# Designing a minibinder against a bacterial relaxase

The target is a bacterial relaxase, or possibly one domain of it. Its site spans helices and loops rich in lysine and arginine, with a few hydrophobic side chains among them.

Target sequence: MKTHTTNYKNTFIEVAEDSPVLQSEIPPLKRNRTLANIQYEMIAANPYKYSSDDVMFECFAIKNDISEVERSEARKEFFSKGQACFRSSALGKRYGFGIHHDAEGKVALYPVESTEYERFANDESVAHVKAMRTKRG

The starting binder, with 84 residues and three helices: DEEEEILEEILDFFEDLIQMYFPDDDDQLFAMFDRFLEQEAQANGEQQGGQNANQRHFTEEQRERLRAIFEEIIDDFREEMRRQ

Here is the predicted structure of the unmutated complex.
Amino acid sequence: MKTHTTNYKNTFIEVAEDSPVLQSEIPPLKRNRTLANIQYEMIAANPYKYSSDDVMFECFAIKNDISEVERSEARKEFFSKGQACFRSSALGKRYGFGIHHDAEGKVALYPVESTEYERFANDESVAHVKAMRTKRG
Amino acid sequence: DEEEEILEEILDFFEDLIQMYFPDDDDQLFAMFDRFLEQEAQANGEQQGGQNANQRHFTEEQRERLRAIFEEIIDDFREEMRRQ
């Protein structure tokens, strides 16, 4: 069984090319908890604690009601197939957050308006990719 | 405008569904669509206190509109993933 990963290392995911957002927004709580809600809550309070894989599996586990006993096996199955990485997240597509992956693959959020975002965006020692285009009309 | 807020939540849920599962073929796409409509009907019923007996039978026209939006979102996602 091939094991896949969503992890980047030493990489800054910039906001989407077509995002009009100049100020970040905390993803609003709606009737249903969104992936952006879970991702923001996990990462903002715990910078560099979790890898991208950790966050993506937590989202899956919450949405599918995976019990603690089932998580180990469910995680192996989840990563037996390719999964979407943080380029697909609304955090970078619509809410104005850059997402830094450190050398160990742990993630932190940086508002697009912050000086830290600007430093990462101009840091040539870090790989740079952009979030997927939002394309919402 | 309550209908516009519901539509925006539906679009968010479509994107979440695609992000989480990324369908490989059209059969998976239709299964995701059907599952989504079931989940939305349940969520609406629970949020209204469960006293509304006529909760959430989408009309065929509403289903067709939602299906078209769902297909557009997934096509966009497939294109973006293949560009990089």
């Amino acid at each position: 069984m091939k094991t896949h990963t969503t992890n980047y290392k030493n990489t800054f995911i910039e906001v989407a090319e077509d995002s009009p957002v100049l100020q970040s927004e905390i993803p609003p709580l709606k009737r249903n908890r969104t992936l952006a809600n879970i991702q923001y809550e996990m990462i903002a309070a715990n910078p560099y604690k979790y890898s991208s894989d950790d966050v993506m599996f937590e989202c899956f586990a919450i949405k599918n009601d995976i019990s603690e006993v089932e998580r180990s096996e469910a995680r192996k199955e989840f990563f037996s197939k390719g999964q979407a990485c943080f380029r697909s997240s609304a955090l970078g597509k619509r809410y104005g957050f850059g997402i830094h992956h450190d050398a160990e693959g742990k993630v932190a959020l940086y508002p697009v308006e912050s000086t830290e975002y600007e430093r990462f965006a101009n840091d040539e020692s870090v790989a740079h990719v952009k979030a997927m285009r939002t394309k919402r009309g | 405008d309550e209908e516009e807020e519901i539509l925006e939540e539906i679009l968010d849920f479509f994107e979440d569904l695609i992000q989480m599962y990324f369908p490989d073929d059209d059969d998976q796409l239709f299964a995701m669509f059907d599952r989504f409509l079931e989940q939305e009907a349940q969520a609406n019923g629970e949020q209204q206190g469960g006293q509304n007996a006529n909760q959430r039978h989408f009309t065929e026209e509403q289903r067709e509109r939602l299906r078209a939006i769902f297909e557009e979102i997934i096509d966009d996602f497939r294109e973006e993933m293949r560009r990089q």

Every structure and outcome here is computed, and nothing is measured in the laboratory. Each candidate alters the running best, initially the starting binder, and is compared with it.

## Leu11→Asn + Gln19→Gly

Binder Leu11 rests against target Arg136, and binder Gln19 meets target Leu35 and Ser88. What happens with asparagine and glycine instead? The candidate is predicted to bind far more weakly. No reliable pose emerges, though lost packing or a loosened helix could be responsible.

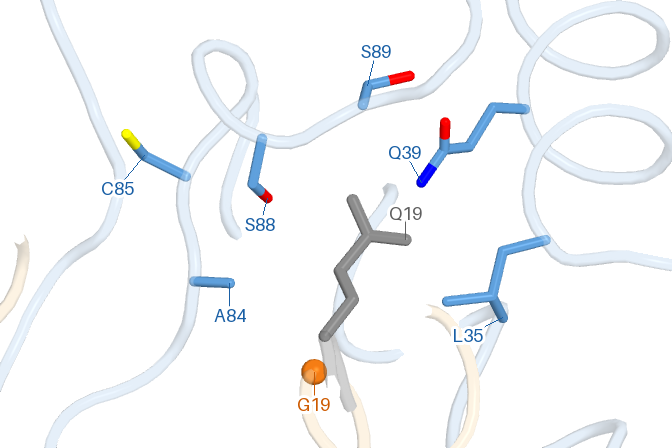
Gln19→Gly near target Leu35 and Ser88, with the old side chain gray, the new residue orange and the target's residues blue. Here and below, any dashes link polar atoms that lie close in one sampled model; the discussion ignores those that don't recur across predictions.

## Glu9→Tyr + Phe77→Asn

Binder Glu9 forms a salt bridge with target Arg31, while binder Phe77 lies against target Ser88 and Met132. Can tyrosine and asparagine stand in? Binding is predicted to be much weaker. The placement is uncertain, and losing either the charge or the hydrophobic ring may matter.

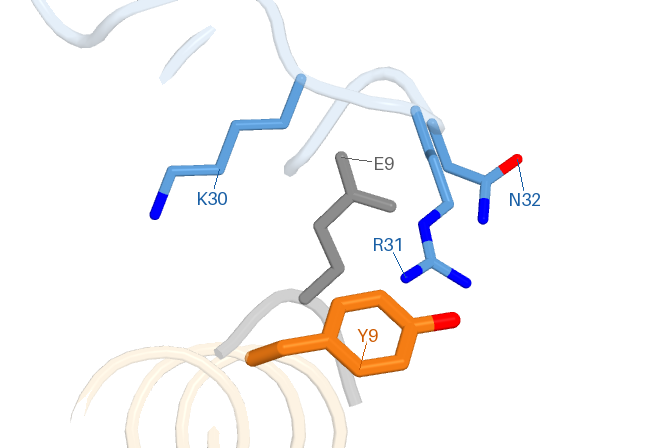
Glu9→Tyr near target Lys30 and Arg31.

## Asp12→Trp + Asp76→Glu

Binder Asp12 pairs with target Lys30, Arg94 and Arg136, and binder Asp76 with target Lys135. What do larger side chains bring? Together they are computed to be unfavorable. Trp12 leans on target Arg94 and Tyr95, and Glu76 still touches target Lys135, but this packing probably cannot repay the salt bridges both positions lose.

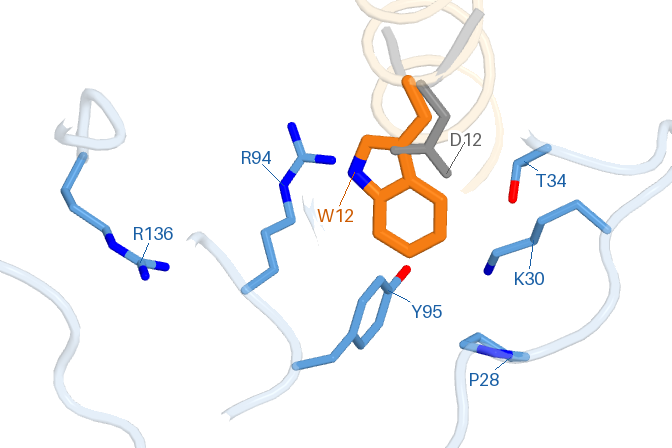
Asp12→Trp near target Arg94, Tyr95 and Arg136.

## Glu9→Lys + Gln47→Lys

What if lysines replace binder Glu9, the partner of target Arg31, and binder Gln47, which has no steady partner? The pair is predicted to be very harmful. No trustworthy pose results, but Lys9 would plausibly repel target Lys30 and Arg31.

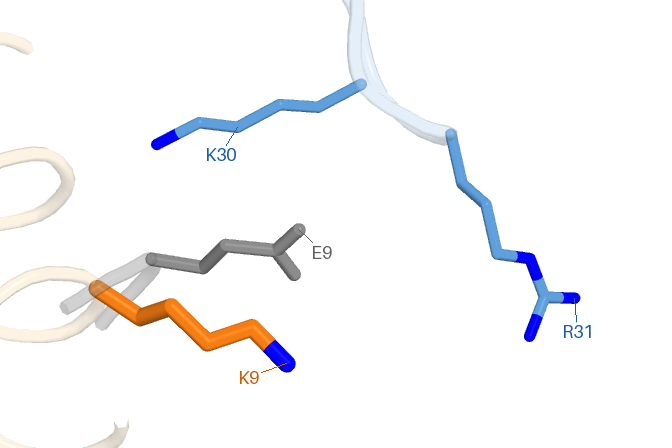
Glu9→Lys near target Lys30 and Arg31.

## Leu11→Thr + Glu80→Tyr

Binder Leu11 touches target Arg136, and binder Glu80 meets target Met132 and pairs with Arg133. How do threonine and tyrosine compare? The candidate is predicted to bind more weakly. Its contacts cannot be assigned with confidence; threonine's poorer fit in helices is one possible cause.

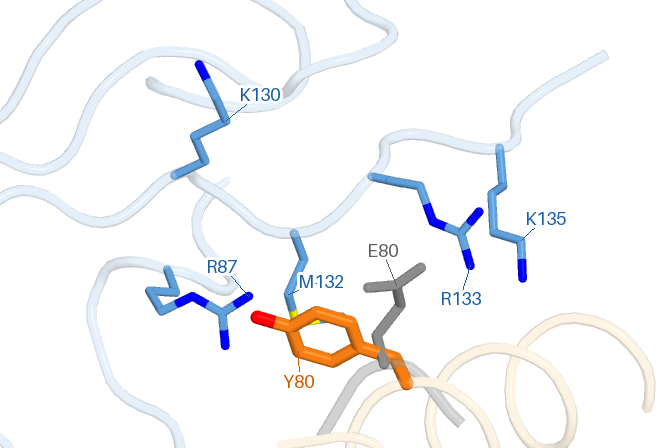
Glu80→Tyr, laid onto the earlier design's pose, near target Met132 and Arg133.

## Ile6→Trp + Glu15→Trp

Binder Ile6 grazes target Arg31, while binder Glu15 forms salt bridges with target Lys93, Arg94 and Arg136. What do two tryptophans do? They are predicted to be harmless, without improving on the running best. Trp6 remains peripheral, while Trp15 lies against target Lys93 and Met132 and hydrogen-bonds to the backbone of Ser88, perhaps offsetting the lost bridges.

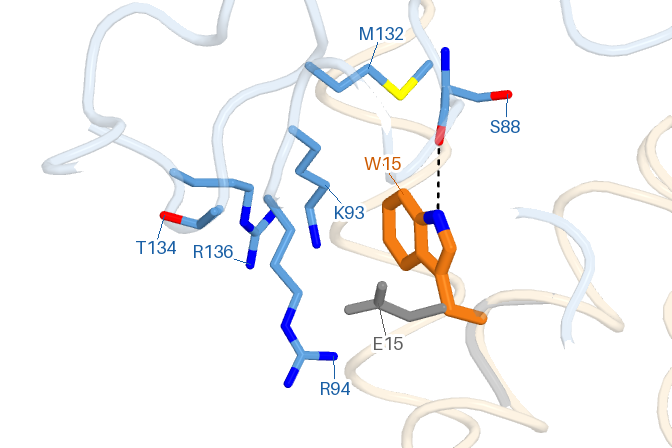
Glu15→Trp near target Ser88, Lys93 and Met132.

## Glu8→Gly + Glu72→Arg

Binder Glu8 pairs with target Arg136, and binder Glu72 has no lasting contact. What follows from removing both acids? The candidate is predicted to bind more tightly and becomes the running best. Gly8 only brushes target Arg136 and binder Arg72 finds no partner, but binder Phe22 now settles against target Gly82, Gln83 and Ala84. A small shift in seating may explain the gain.

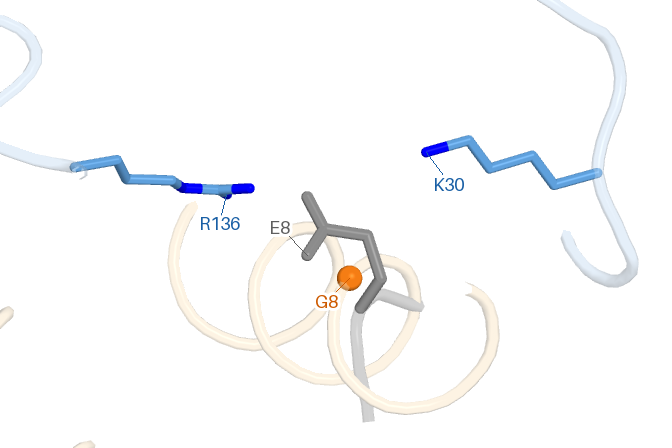
Glu8→Gly near target Lys30 and Arg136.

## Phe22→Pro + Asn54→Glu + Glu80→Gln

Binder Phe22 covers that target loop, binder Asn54 is unengaged, and binder Glu80 now pairs with target Arg133 and Lys135. Does replacing all three matter? Predicted binding is about the same, so the running best stays. Pro22 touches target Lys81, Glu54 remains free, and Gln80 keeps its packing and its hydrogen bond to the backbone of target Arg133. A new bridge from binder Asp25 to target Lys81 may offset those lost.

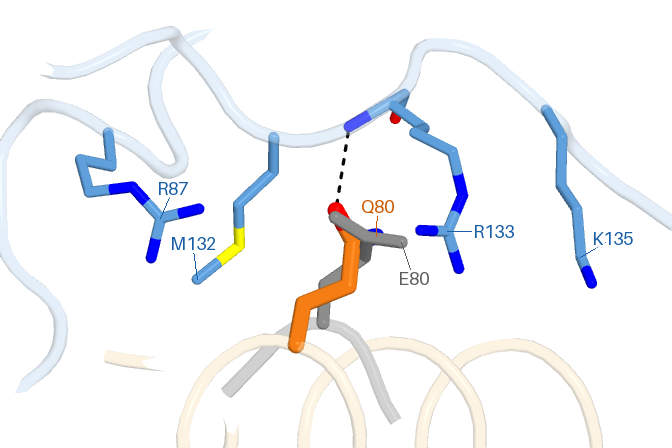
Glu80→Gln near target Met132, Arg133 and Lys135.

## Gln47→Glu + Ile73→Met

Neither Gln47 nor Ile73 of the binder steadily touches the target. What comes of changing them? The pair is computed to be favorable and is carried forward. Neither new residue gains a lasting contact, so the interface does not explain the improvement.

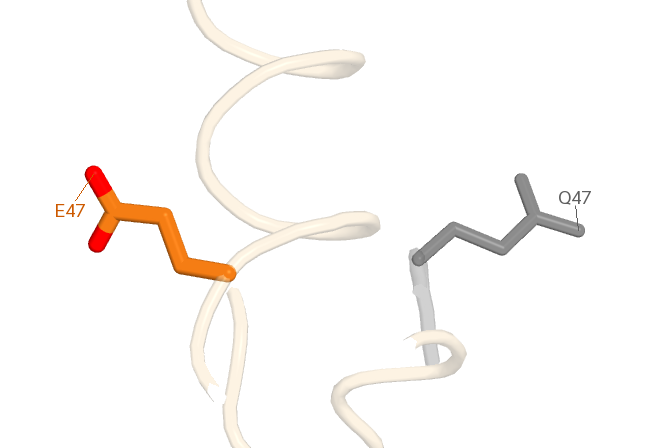
Gln47→Glu, with the old binder laid onto the new pose and no target residue close enough to draw.

## Tyr21→Phe + Glu40→Gln + Phe77→Tyr

Binder Tyr21 touches target Phe60 and hydrogen-bonds to Asn64, binder Glu40 pairs with target Arg31, and binder Phe77 meets target Ser88 and Met132. How do close chemical relatives fare? The candidate is predicted to bind far more weakly. Tyr77 keeps its neighbors, but Phe21 and Gln40 lose theirs, suggesting that the missing hydroxyl or charge matters.

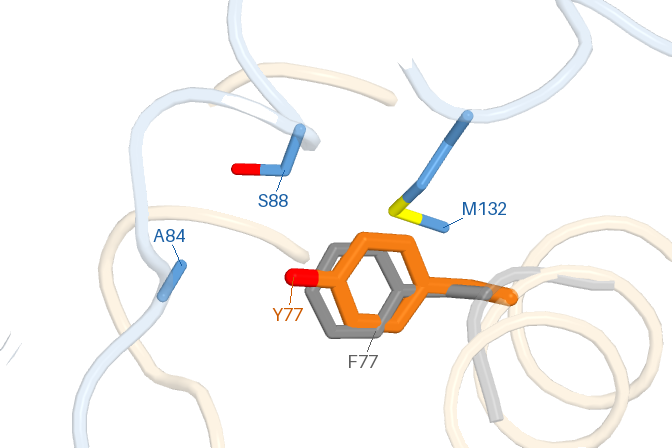
Phe77→Tyr near target Ala84, Ser88 and Met132.

## Glu40→Asn + Glu80→Gln

Binder Glu40 and Glu80 pair with target Arg31 and Arg133, respectively. Will neutral amides serve? They are predicted to be harmful. Asn40 disengages, while Gln80 stays against target Met132 and Arg133 without its salt bridge. Since Gln80 appeared in a harmless combination earlier, position 40 is the likelier cause.

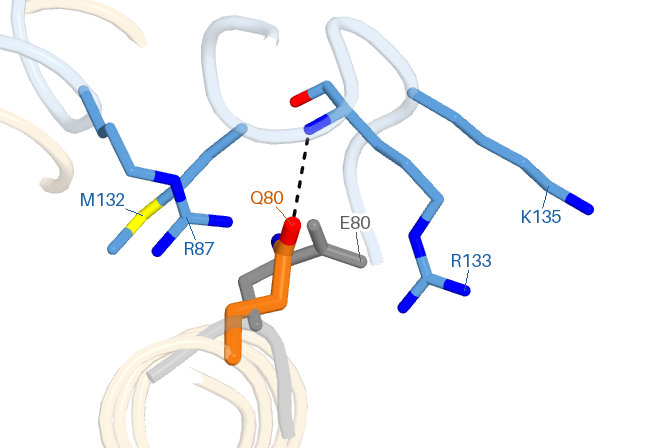
Glu80→Gln near target Arg87, Met132 and Arg133.

## Asp16→Met + Phe22→Met

Binder Asp16 hydrogen-bonds to the backbone of target Leu35, and binder Phe22 rests on target Gln83 and Ala84. What about methionine at both? The result is computed to be strongly unfavorable. Met16 touches target Leu35 and Lys63 without the hydrogen bond, and Met22 loses hold of the loop. Flexible chains may substitute poorly for a short acceptor and a flat ring.

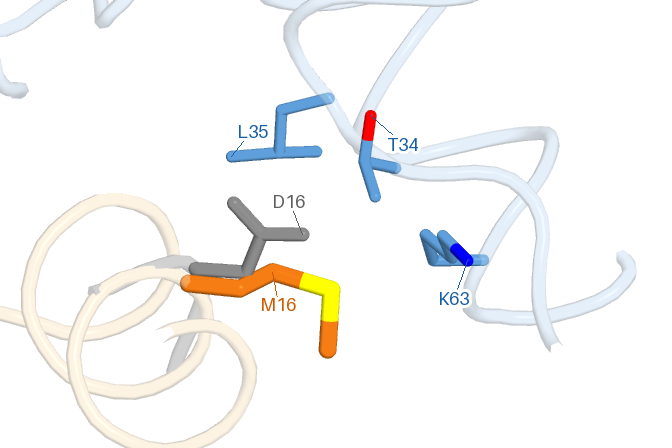
Asp16→Met near target Thr34, Leu35 and Lys63.

## Pro23→Asn + Gln51→Arg + Ile69→Arg

Binder Pro23 touches target Lys81, while binder Gln51 and Ile69 lack steady partners. How do an amide and two arginines fare? They are predicted to be helpful and join the running best. Asn23 and Arg69 hydrogen-bond to the backbones of target Gly82 and Arg136, respectively, while Arg51 stays free. Binder Arg72 and Met73 also reach the target's tail, so a broader grip may be the reason.

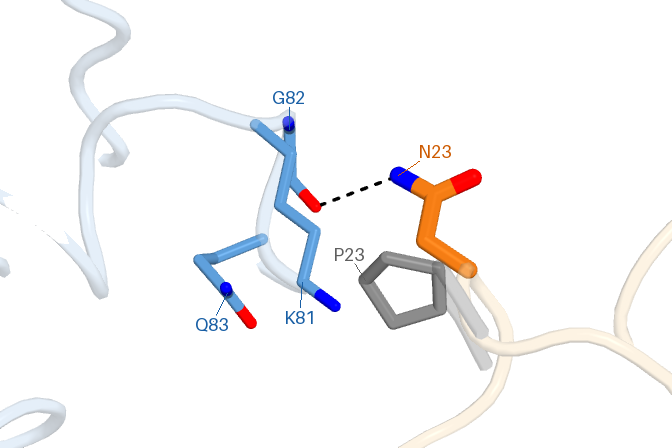
Pro23→Asn near target Lys81, Gly82 and Gln83.

## Glu9→Asp + Ile74→Ala

Binder Glu9 lies along target Lys30 and pairs with Arg31, while binder Ile74 has no regular target contact. What if both are shortened? The candidate is predicted to bind more weakly. Asp9 pairs with target Lys30 instead and loses its packing. Reach probably matters, although Ala74 could also loosen the binder's fold.

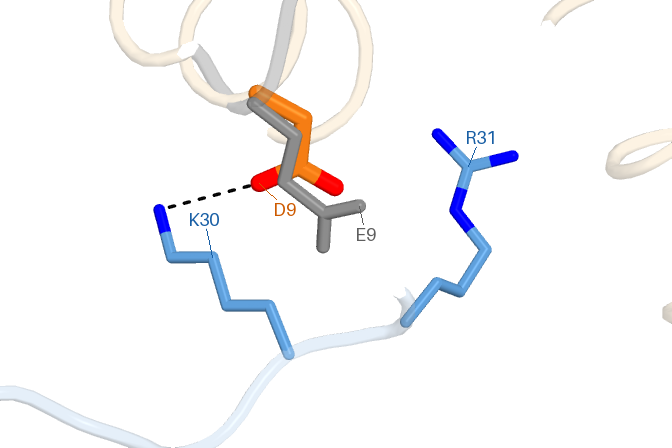
Glu9→Asp near target Lys30 and Arg31.

## Glu9→Asp + Phe22→Pro

What if the same shortening beside target Arg31 accompanies proline at binder Phe22, which touches target Gln83 and Ala84? This is computed to be unfavorable. Asp9 again switches to target Lys30, Pro22 retains only target Gln83, and binder Arg69 and Arg72 release the target's tail. The repeat casts suspicion on Asp9 without isolating it.

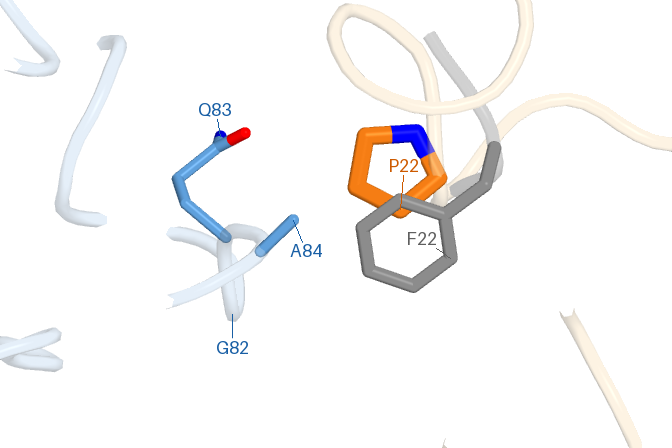
Phe22→Pro near target Gly82, Gln83 and Ala84.

## Ala43→Glu + Glu80→Gln

Binder Ala43 has no steady partner, and binder Glu80 contacts target Arg87, Met132 and Arg133. What does relocating a negative charge do? It is predicted to be harmless, with no gain to carry forward. Glu43 stays free, and Gln80 loses the salt bridge but keeps the hydrogen bonds and packing, which may matter more here.

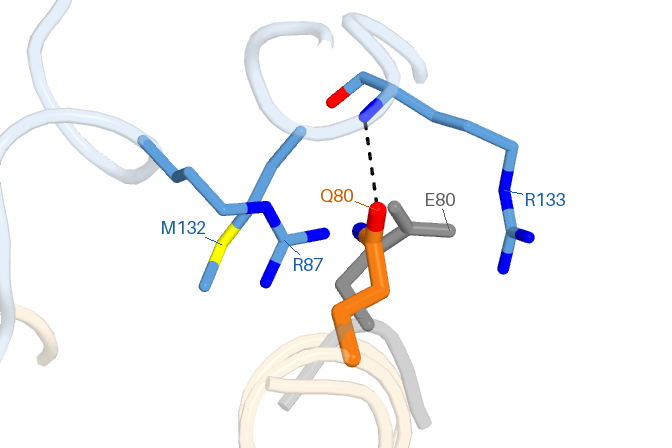
Glu80→Gln near target Arg87, Met132 and Arg133.

## The resulting design

The best design overall carries Glu8→Gly + Pro23→Asn + Gln47→Glu + Gln51→Arg + Ile69→Arg + Glu72→Arg + Ile73→Met and is predicted to bind far more tightly than the start.

Final sequence: DEEEEILGEILDFFEDLIQMYFNDDDDQLFAMFDRFLEQEAQANGEEQGGRNANQRHFTEEQRERLRARFERMIDDFREEMRRQ

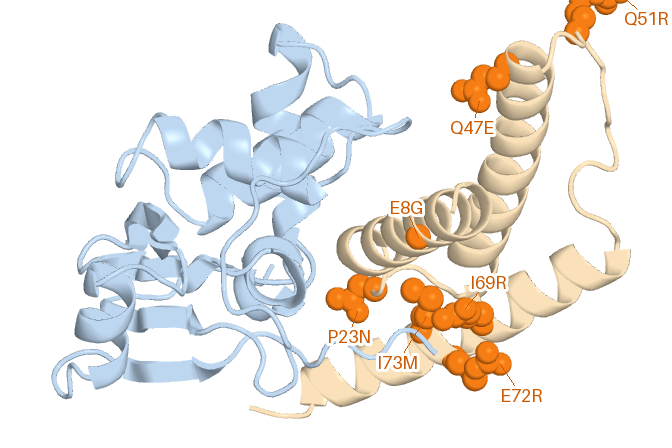
The final complex, with the target pale blue, the binder pale orange and side chains that differ from the start as orange spheres.

What does this target want? Because changes came in groups, the preferences are inferred. The predictions favor glutamates at binder positions 9 and 40, long enough to reach target Arg31, and aspartate at binder position 12, facing target Arg136. They favor hydrogen-bonding side chains at binder positions 16, 19, 21, 23 and 69, mostly directed at the target's backbone, and hydrophobic packing from binder Leu11, Phe22 and Phe77. Binder position 80 appears to accept glutamate or glutamine, and position 15 glutamate or tryptophan.

The predictions argue against shortening or reversing the acid at binder position 9, neutralizing position 40, or giving up the hydrogen bonds at 16 and 21. Positive charge need not be avoided everywhere: even at this basic site, a binder arginine can find a partner in the target's backbone.